The target is a peptidylprolyl isomerase from Gnathostomata.

Target sequence: HLLLLFWISGSTFPKKGQTCVVHYVGSLTDGRKFDSSRDRGKPFKFKIGKQEVIRGWDEGVAQMSVGQRAKLTCTPDFAYGSKGHPGIIPPNATLIFDVELIGLE

Starting nanobody, numbered sequentially rather than by an antibody scheme: QVQLVETGGGLVQPGGSLRLSCTASGFTFKNYAMNWVRQAPGKGLEWLSGIIPSGDIISYADSVKGRFTISRDNAKNTLYLQMNSLQPDDTAVYFCARLDNSVIEDPGASMKYWGQGTQVTVSS

In silico complex, binder last:
């Protein structure tokens, strides 16, 4: 299940196949941060709706307008399920992302 | 340029131990999650272990859990893998890899930068 919280304020939304430019911080439900594009000082780019990213992002970022910042809560079935992700995401993890959609390219 | 250099491989008898090191340069090591991956002769890549930038979250593949310990020293830009109770089927080339973005669905696409690898051979 996917939960999107806060601010609906724009009119420009991503279309399937567009490149989204985002900053994000990812945390587990206990607050431990596992990843941050903000710490690296480098926005992340991906093509939306192309399964380049976890399902929660393809669906969640599609509902954001340019300039919006949102909290995406991704249960395991919208993230990495029972397998987890090599290196950092444990099995059956719910992930919380603070995502800012900076732009589209 | 991003560089990762693995060292510490070698020949060891079954039951033995080795400690691998991976020295990083060309990027801010402390801001990236890091992984160990191996490739046995004639086989594909096998992910072994990962560690987040702070070191607070560590994960292991079932095949190495309890025998291998990942760690990092961010002041020295170095990732480590302590390998205990080595067996012949641990024979492989061992690589360290940088994790770029955790949200990338394909693990291979999330780890674009690798070292040259170091050979570990476990045989009597």
């Amino acid at each position: 299940h996917l939960l999107l919280l806060f601010w609906i304020s724009g009119s420009t939304f991503p279309k399937k196949g567009q490149t989204c430019v985002v900053h994000y911080v990812g945390s587990l439900t206990d607050g431990r941060k596992f990843d941050s594009s903000r710490d690296r000082g480098k926005p992340f780019k991906f093509k939306i709706g192309k399964q380049e990213v976890i399902r929660g992002w393809d669906e969640g970022v599609a509902q954001m307008s340019v300039g919006q910042r949102a909290k995406l809560t991704c249960t395991p079935d919208f993230a990495y399920g029972s397998k987890g992700h090599p290196g950092i995401i444990p099995p059956n993890a719910t992930l919380i992302f603070d995502v800012e959609l900076i732009g589209l390219e | 340029q991003v560089q990762l250099v693995e060292t510490g491989g070698g020949l060891v008898q079954p039951g033995g131990s080795l400690r691998l090191s991976c020295t990083a340069s060309g990027f801010t090591f402390k801001n990236y999650a890091m992984n160990w991956v191996r490739q046995a002769p004639g086989k594909g890549l096998e992910w072994l272990s990962g560690i987040i930038p702070s070191g607070d979250i560590i994960s292991y593949a079932d095949s190495v859990k309890g025998r291998f310990t990942i760690s990092r020293d961010n002041a020295k830009n170095t990732l480590y893998l302590q390998m205990n109770s080595l067996q012949p089927d641990d024979t492989a080339v061992y690589f360290c890899a940088r994790l770029d973005n955790s949200v990338i669905e394909d693990p291979g696409a999330s780890m674009k930068y690798w070292g040259q690898g170091t050979q570990v051979t476990v045989s009597s």

All structures and binding changes here are computational predictions, with no measurement to confirm them.

## I52G + D56I

With I52G + D56I in CDR2, predicted binding is greatly reduced. In the starting nanobody, Ile52 rests against target Phe34 and Ile88, and the Asp56 backbone hydrogen-bonds to target Arg32. The variant cannot be placed reliably, so lost hydrophobic packing is only a plausible cause. The starting design remains the incumbent, the best so far.

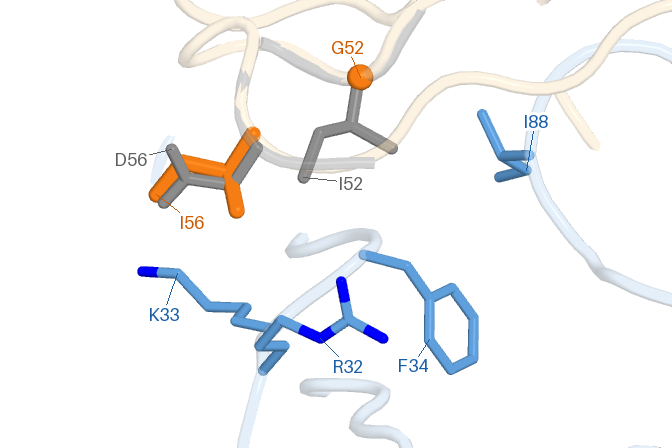
I52G + D56I overlaid on the earlier pose, with old side chains gray, new ones orange, and target Arg32, Phe34 and Ile88 blue. Here and below, any dashes link polar atoms that lie close in one sampled model; the text goes by what most predictions agree on, which may be fewer bonds.

## E105R

E105R in CDR3 is predicted to be advantageous and gives the new incumbent. Arginine keeps glutamate's main-chain hydrogen bond to target Glu52 and its contact with Val53, while adding packing on target Gln51 and a hydrogen bond to the Val53 backbone. A long, positive donor probably suits this loop better than an acid beside target Glu52.

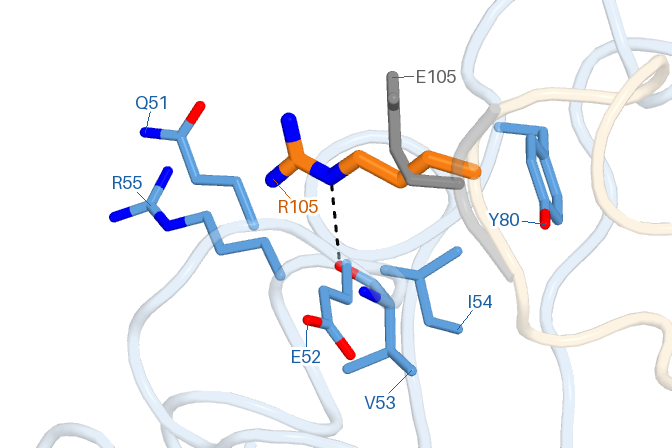
E105R beside target Gln51, Glu52 and Val53.

## G55S + S102A

Predicted binding is improved by G55S + S102A, and both carry forward. Binder position 55 makes no lasting contact either way. In CDR3, Ala102 gives up serine's side-chain hydrogen bond to target Asp35 but keeps its backbone bonds and its seat against target Phe34, Asp35 and Ile88. A methyl group may suit this partly greasy spot, though neither substitution is tested alone.

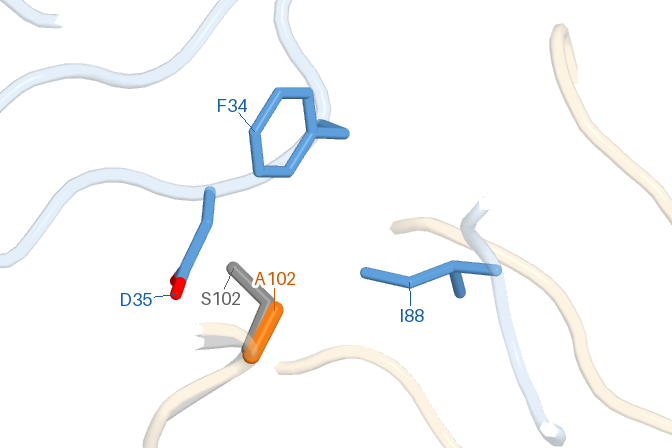
S102A among target Phe34, Asp35 and Ile88.

## S59M + P107L

S59M + P107L leaves predicted binding essentially unchanged, so the incumbent stays. Binder Met59 exchanges serine's hydrogen bond to the target Gly87 backbone for packing along Ile88, Ile89 and Pro90. Binder Leu107 touches target Pro86, as proline does. The nonpolar gain may roughly offset the polar loss.

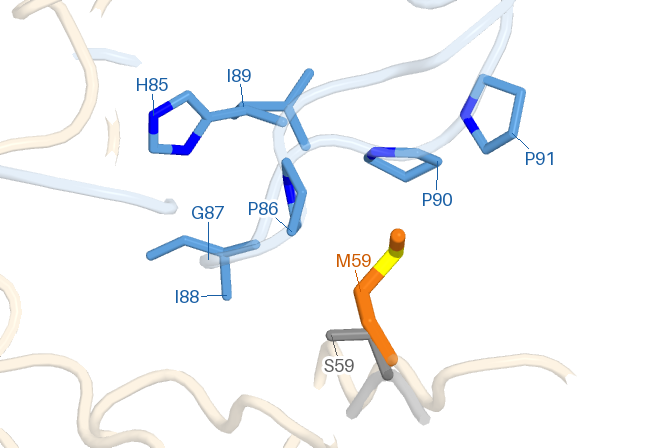
S59M along the target stretch from His85 to Pro91.

## G50Q + P107Y

The G50Q + P107Y variant is far inferior by the score. Binder Gln50 reaches target Ile88, and Tyr107 lies against target His85 instead of Pro86. Meanwhile, other CDR2 residues lose contacts with target Leu28, Arg32 and Ile88, suggesting that the added bulk pushes CDR2 out of place.

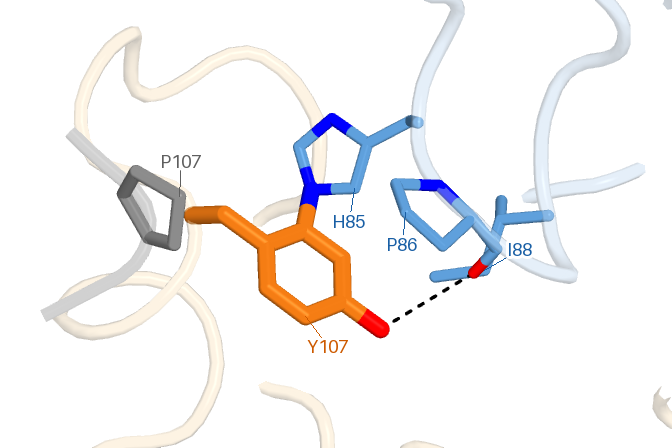
P107Y near target His85, Pro86 and Ile88.

## V103S

V103S is predicted to be severely damaging. The binder's Val103 sits in an aromatic pocket formed by target Phe44, Trp57 and Phe97. Serine keeps the main-chain bond to target Ile54 and still touches Trp57, but loses both phenylalanines and the backbone bond to target Tyr80. A small polar group is probably a poor filling for this hydrophobic cavity.

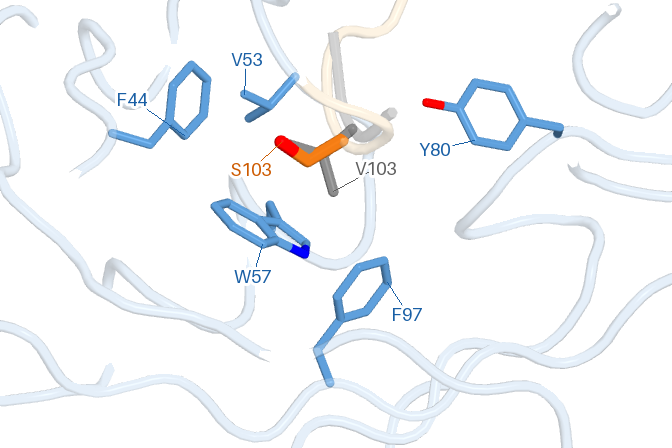
V103S with target Phe44, Trp57, Tyr80 and Phe97.

## I52F + V103K

Combining I52F + V103K sharply reduces predicted binding. No trustworthy pose emerges, so there are no new contacts to read. Burying binder Lys103 in the aromatic pocket would likely be costly, and binder Phe52 could crowd target Phe34 and Ile88, but the effects cannot be separated.

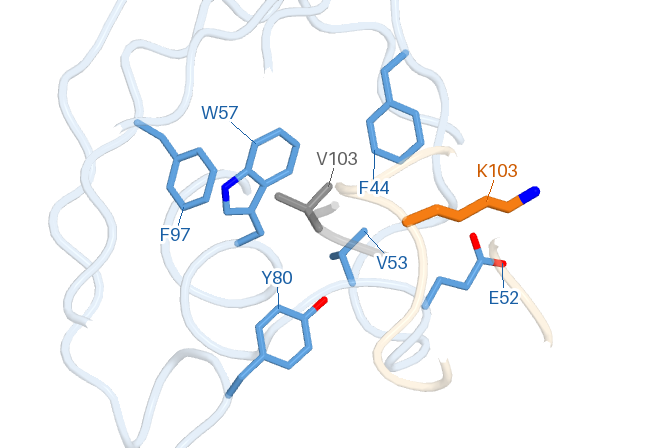
V103K overlaid on the earlier pose, with target Phe44, Trp57 and Phe97.

## G50S + S59D

G50S + S59D is inferior to the incumbent by the score. Both new CDR2 residues touch target Gly87, but the hydrogen bond from binder Ser59 to its backbone disappears, as do CDR3 backbone bonds to target Tyr80 and His85. Aspartate normally cannot donate a hydrogen bond as serine does, which may contribute.

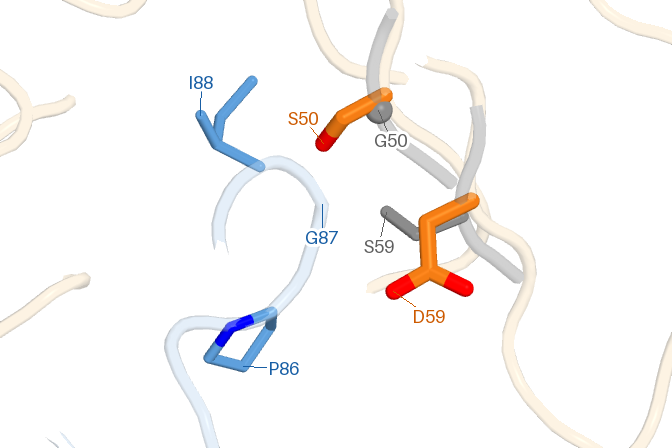
G50S + S59D beside target Pro86, Gly87 and Ile88.

## R105P + S110T

Predicted binding is strongly reduced with R105P + S110T. Binder Thr110 gains a hydrogen bond to target His85, while Pro105 loses arginine's bonds to target Gln51 and the Glu52 backbone. Proline has no backbone NH to donate, so the broken main-chain pairing is a likely cause.

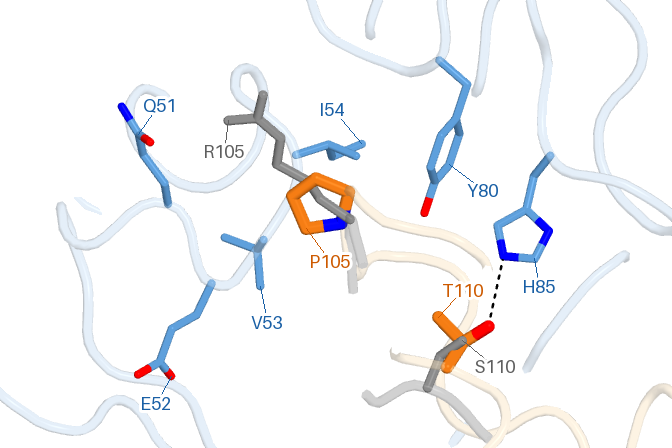
R105P + S110T with target Gln51, Glu52, Val53 and His85.

## K30R + N31Y + L99I + I104S

K30R + N31Y + L99I + I104S is superior by the score and becomes the incumbent. In CDR1, Arg30 has no stable partner, and Tyr31 lies against target Asp39 and Arg40 without asparagine's hydrogen bond. In CDR3, Ile99 keeps the contact with target Ile88, while Ser104 lets go of target Phe44 and His85 but retains its backbone bond to Tyr80.

Nearby, binder Val103 gains target Tyr24, and binder Pro107 gains target Tyr80 and His85, although hydrogen bonds to target Tyr24 and Arg40 are lost. CDR3 may be settling more snugly, but no single substitution can take the credit.

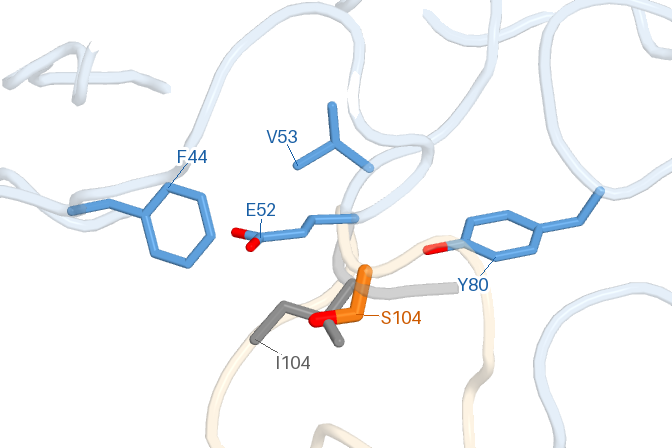
I104S near target Phe44, Glu52, Val53 and Tyr80.

## V103M + S104F

V103M + S104F is predicted to be damaging. Binder Met103 keeps valine's pocket contacts and adds target Val53, while binder Phe104 reaches target Phe44. However, binder Ala102 loses its backbone bond to target Tyr80. The contacts do not clearly explain the result, though the larger side chains may strain the loop's fit.

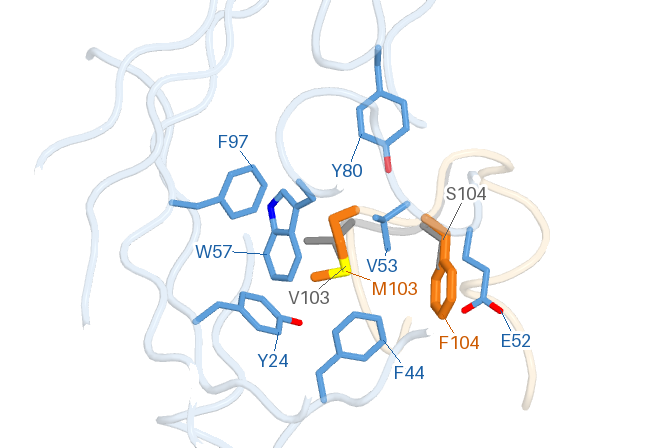
V103M + S104F among target Tyr24, Phe44, Val53 and Trp57.

## S110T

On its own, S110T is predicted to be tolerated, with no clear gain, and is not kept. Threonine preserves serine's hydrogen bond to target His85 and adds packing there. This points to R105P as the harmful half of the earlier pair, although the background has since changed.

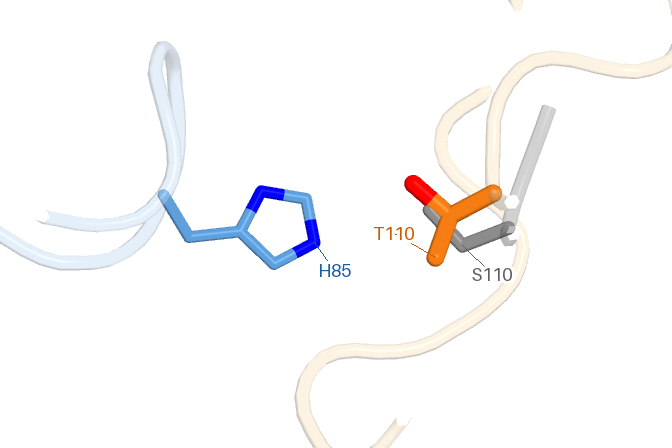
S110T beside target His85.

## P53A + A102V + S104N + P107G

With P53A + A102V + S104N + P107G, predicted binding is reduced. Binder Val102 touches more of the target but loses its backbone bond to target Tyr80, and Gly107 gives up nearly all of proline's packing on target Tyr80, His85 and Pro86. Either loss could matter. Contacts change little at binder positions 53 and 104.

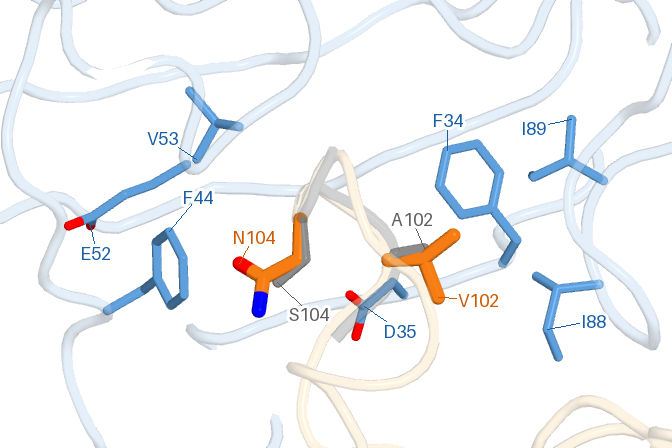
A102V + S104N with target Phe34, Asp35, Phe44 and Ile88.

## A33V

A33V in CDR1 proves inferior by the score. Valine contacts target Ile88 just as alanine does, but binder Ile52 loses that same partner, and binder Pro107 loses target Tyr80. The branched side chain seems to displace its neighbours where alanine already fits.

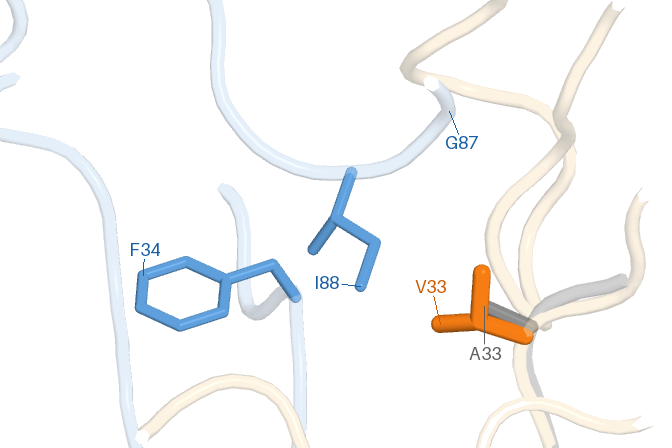
A33V near target Phe34, Gly87 and Ile88.

## A102V + V103P + R105P + P107T

A102V + V103P + R105P + P107T is predicted to be highly damaging. Binder Pro103 loses target Phe97 and the backbone bond to Tyr80. Binder Pro105 forfeits the hydrogen bonds to target Glu52 and Val53, plus the salt bridge that the incumbent's arginine makes with target Asp58. Binder Val102 keeps alanine's contacts, while Thr107 loses target Tyr80. The new prolines are the likeliest culprits, though neither is isolated.

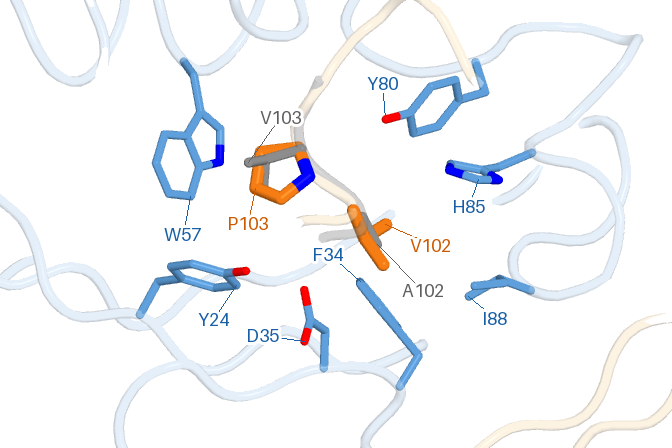
A102V + V103P among target Tyr24, Phe34, Trp57 and Tyr80.

## P53A

Predicted binding is about unchanged by P53A, and the incumbent stands. The binder's Pro53 only grazes target Phe34, and alanine makes no persistent contact, so little appears to be at stake. The earlier loss involving P53A therefore probably comes from the accompanying CDR3 substitutions.

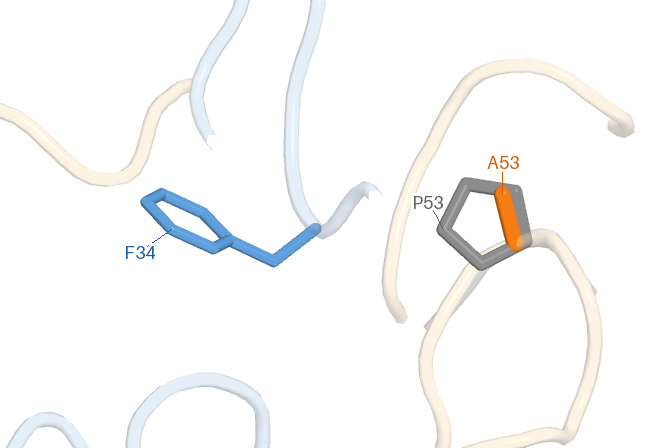
P53A near target Phe34.

## I52T

I52T is predicted to be tolerated but does not displace the incumbent. Threonine keeps isoleucine's contact with target Ile88 and also reaches Phe34, while binder Ile51 gains a main-chain bond to target Gly87. A smaller β-branched side chain apparently serves about as well here.

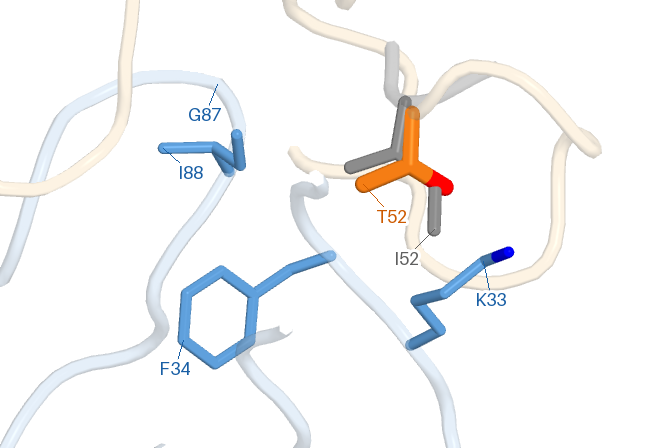
I52T beside target Phe34, Gly87 and Ile88.

## The resulting design

The best design overall carries K30R + N31Y + G55S + L99I + S102A + I104S + E105R. Its predicted binding is greatly improved over the start, and its interface is modelled with confidence.

Final sequence: QVQLVETGGGLVQPGGSLRLSCTASGFTFRYYAMNWVRQAPGKGLEWLSGIIPSSDIISYADSVKGRFTISRDNAKNTLYLQMNSLQPDDTAVYFCARIDNAVSRDPGASMKYWGQGTQVTVSS

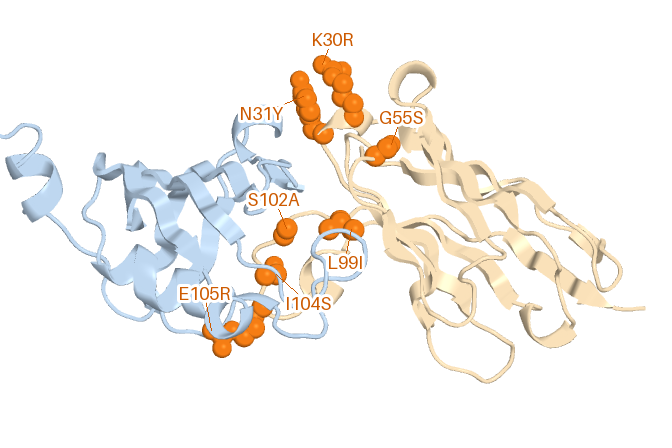
The final complex, with the target pale blue, the binder pale orange and side chains that differ from the start as orange spheres.

The predictions favor a binder anchored by CDR3, with compact, hydrophobic Val103 in the pocket of target Tyr24, Phe44, Trp57 and Phe97. At binder position 105 they favor arginine, which runs along the target's Gln51 to Arg55 segment and reaches Asp58. Small residues at binder positions 102 and 104 accompany the best fit, with their backbones bonded to target Tyr80, though that evidence comes from combined substitutions.

Around this core, binder Ala33, Ile52, Ser59, Ile99 and Pro107 hold the target's His85 to Ile88 loop, with threonine also acceptable at 52. The predictions argue against polar or charged residues at binder position 103, proline at 103 or 105, and extra bulk at 33 and probably 50. They favor preserving CDR3's backbone hydrogen bonds and close fit over simply adding contacts.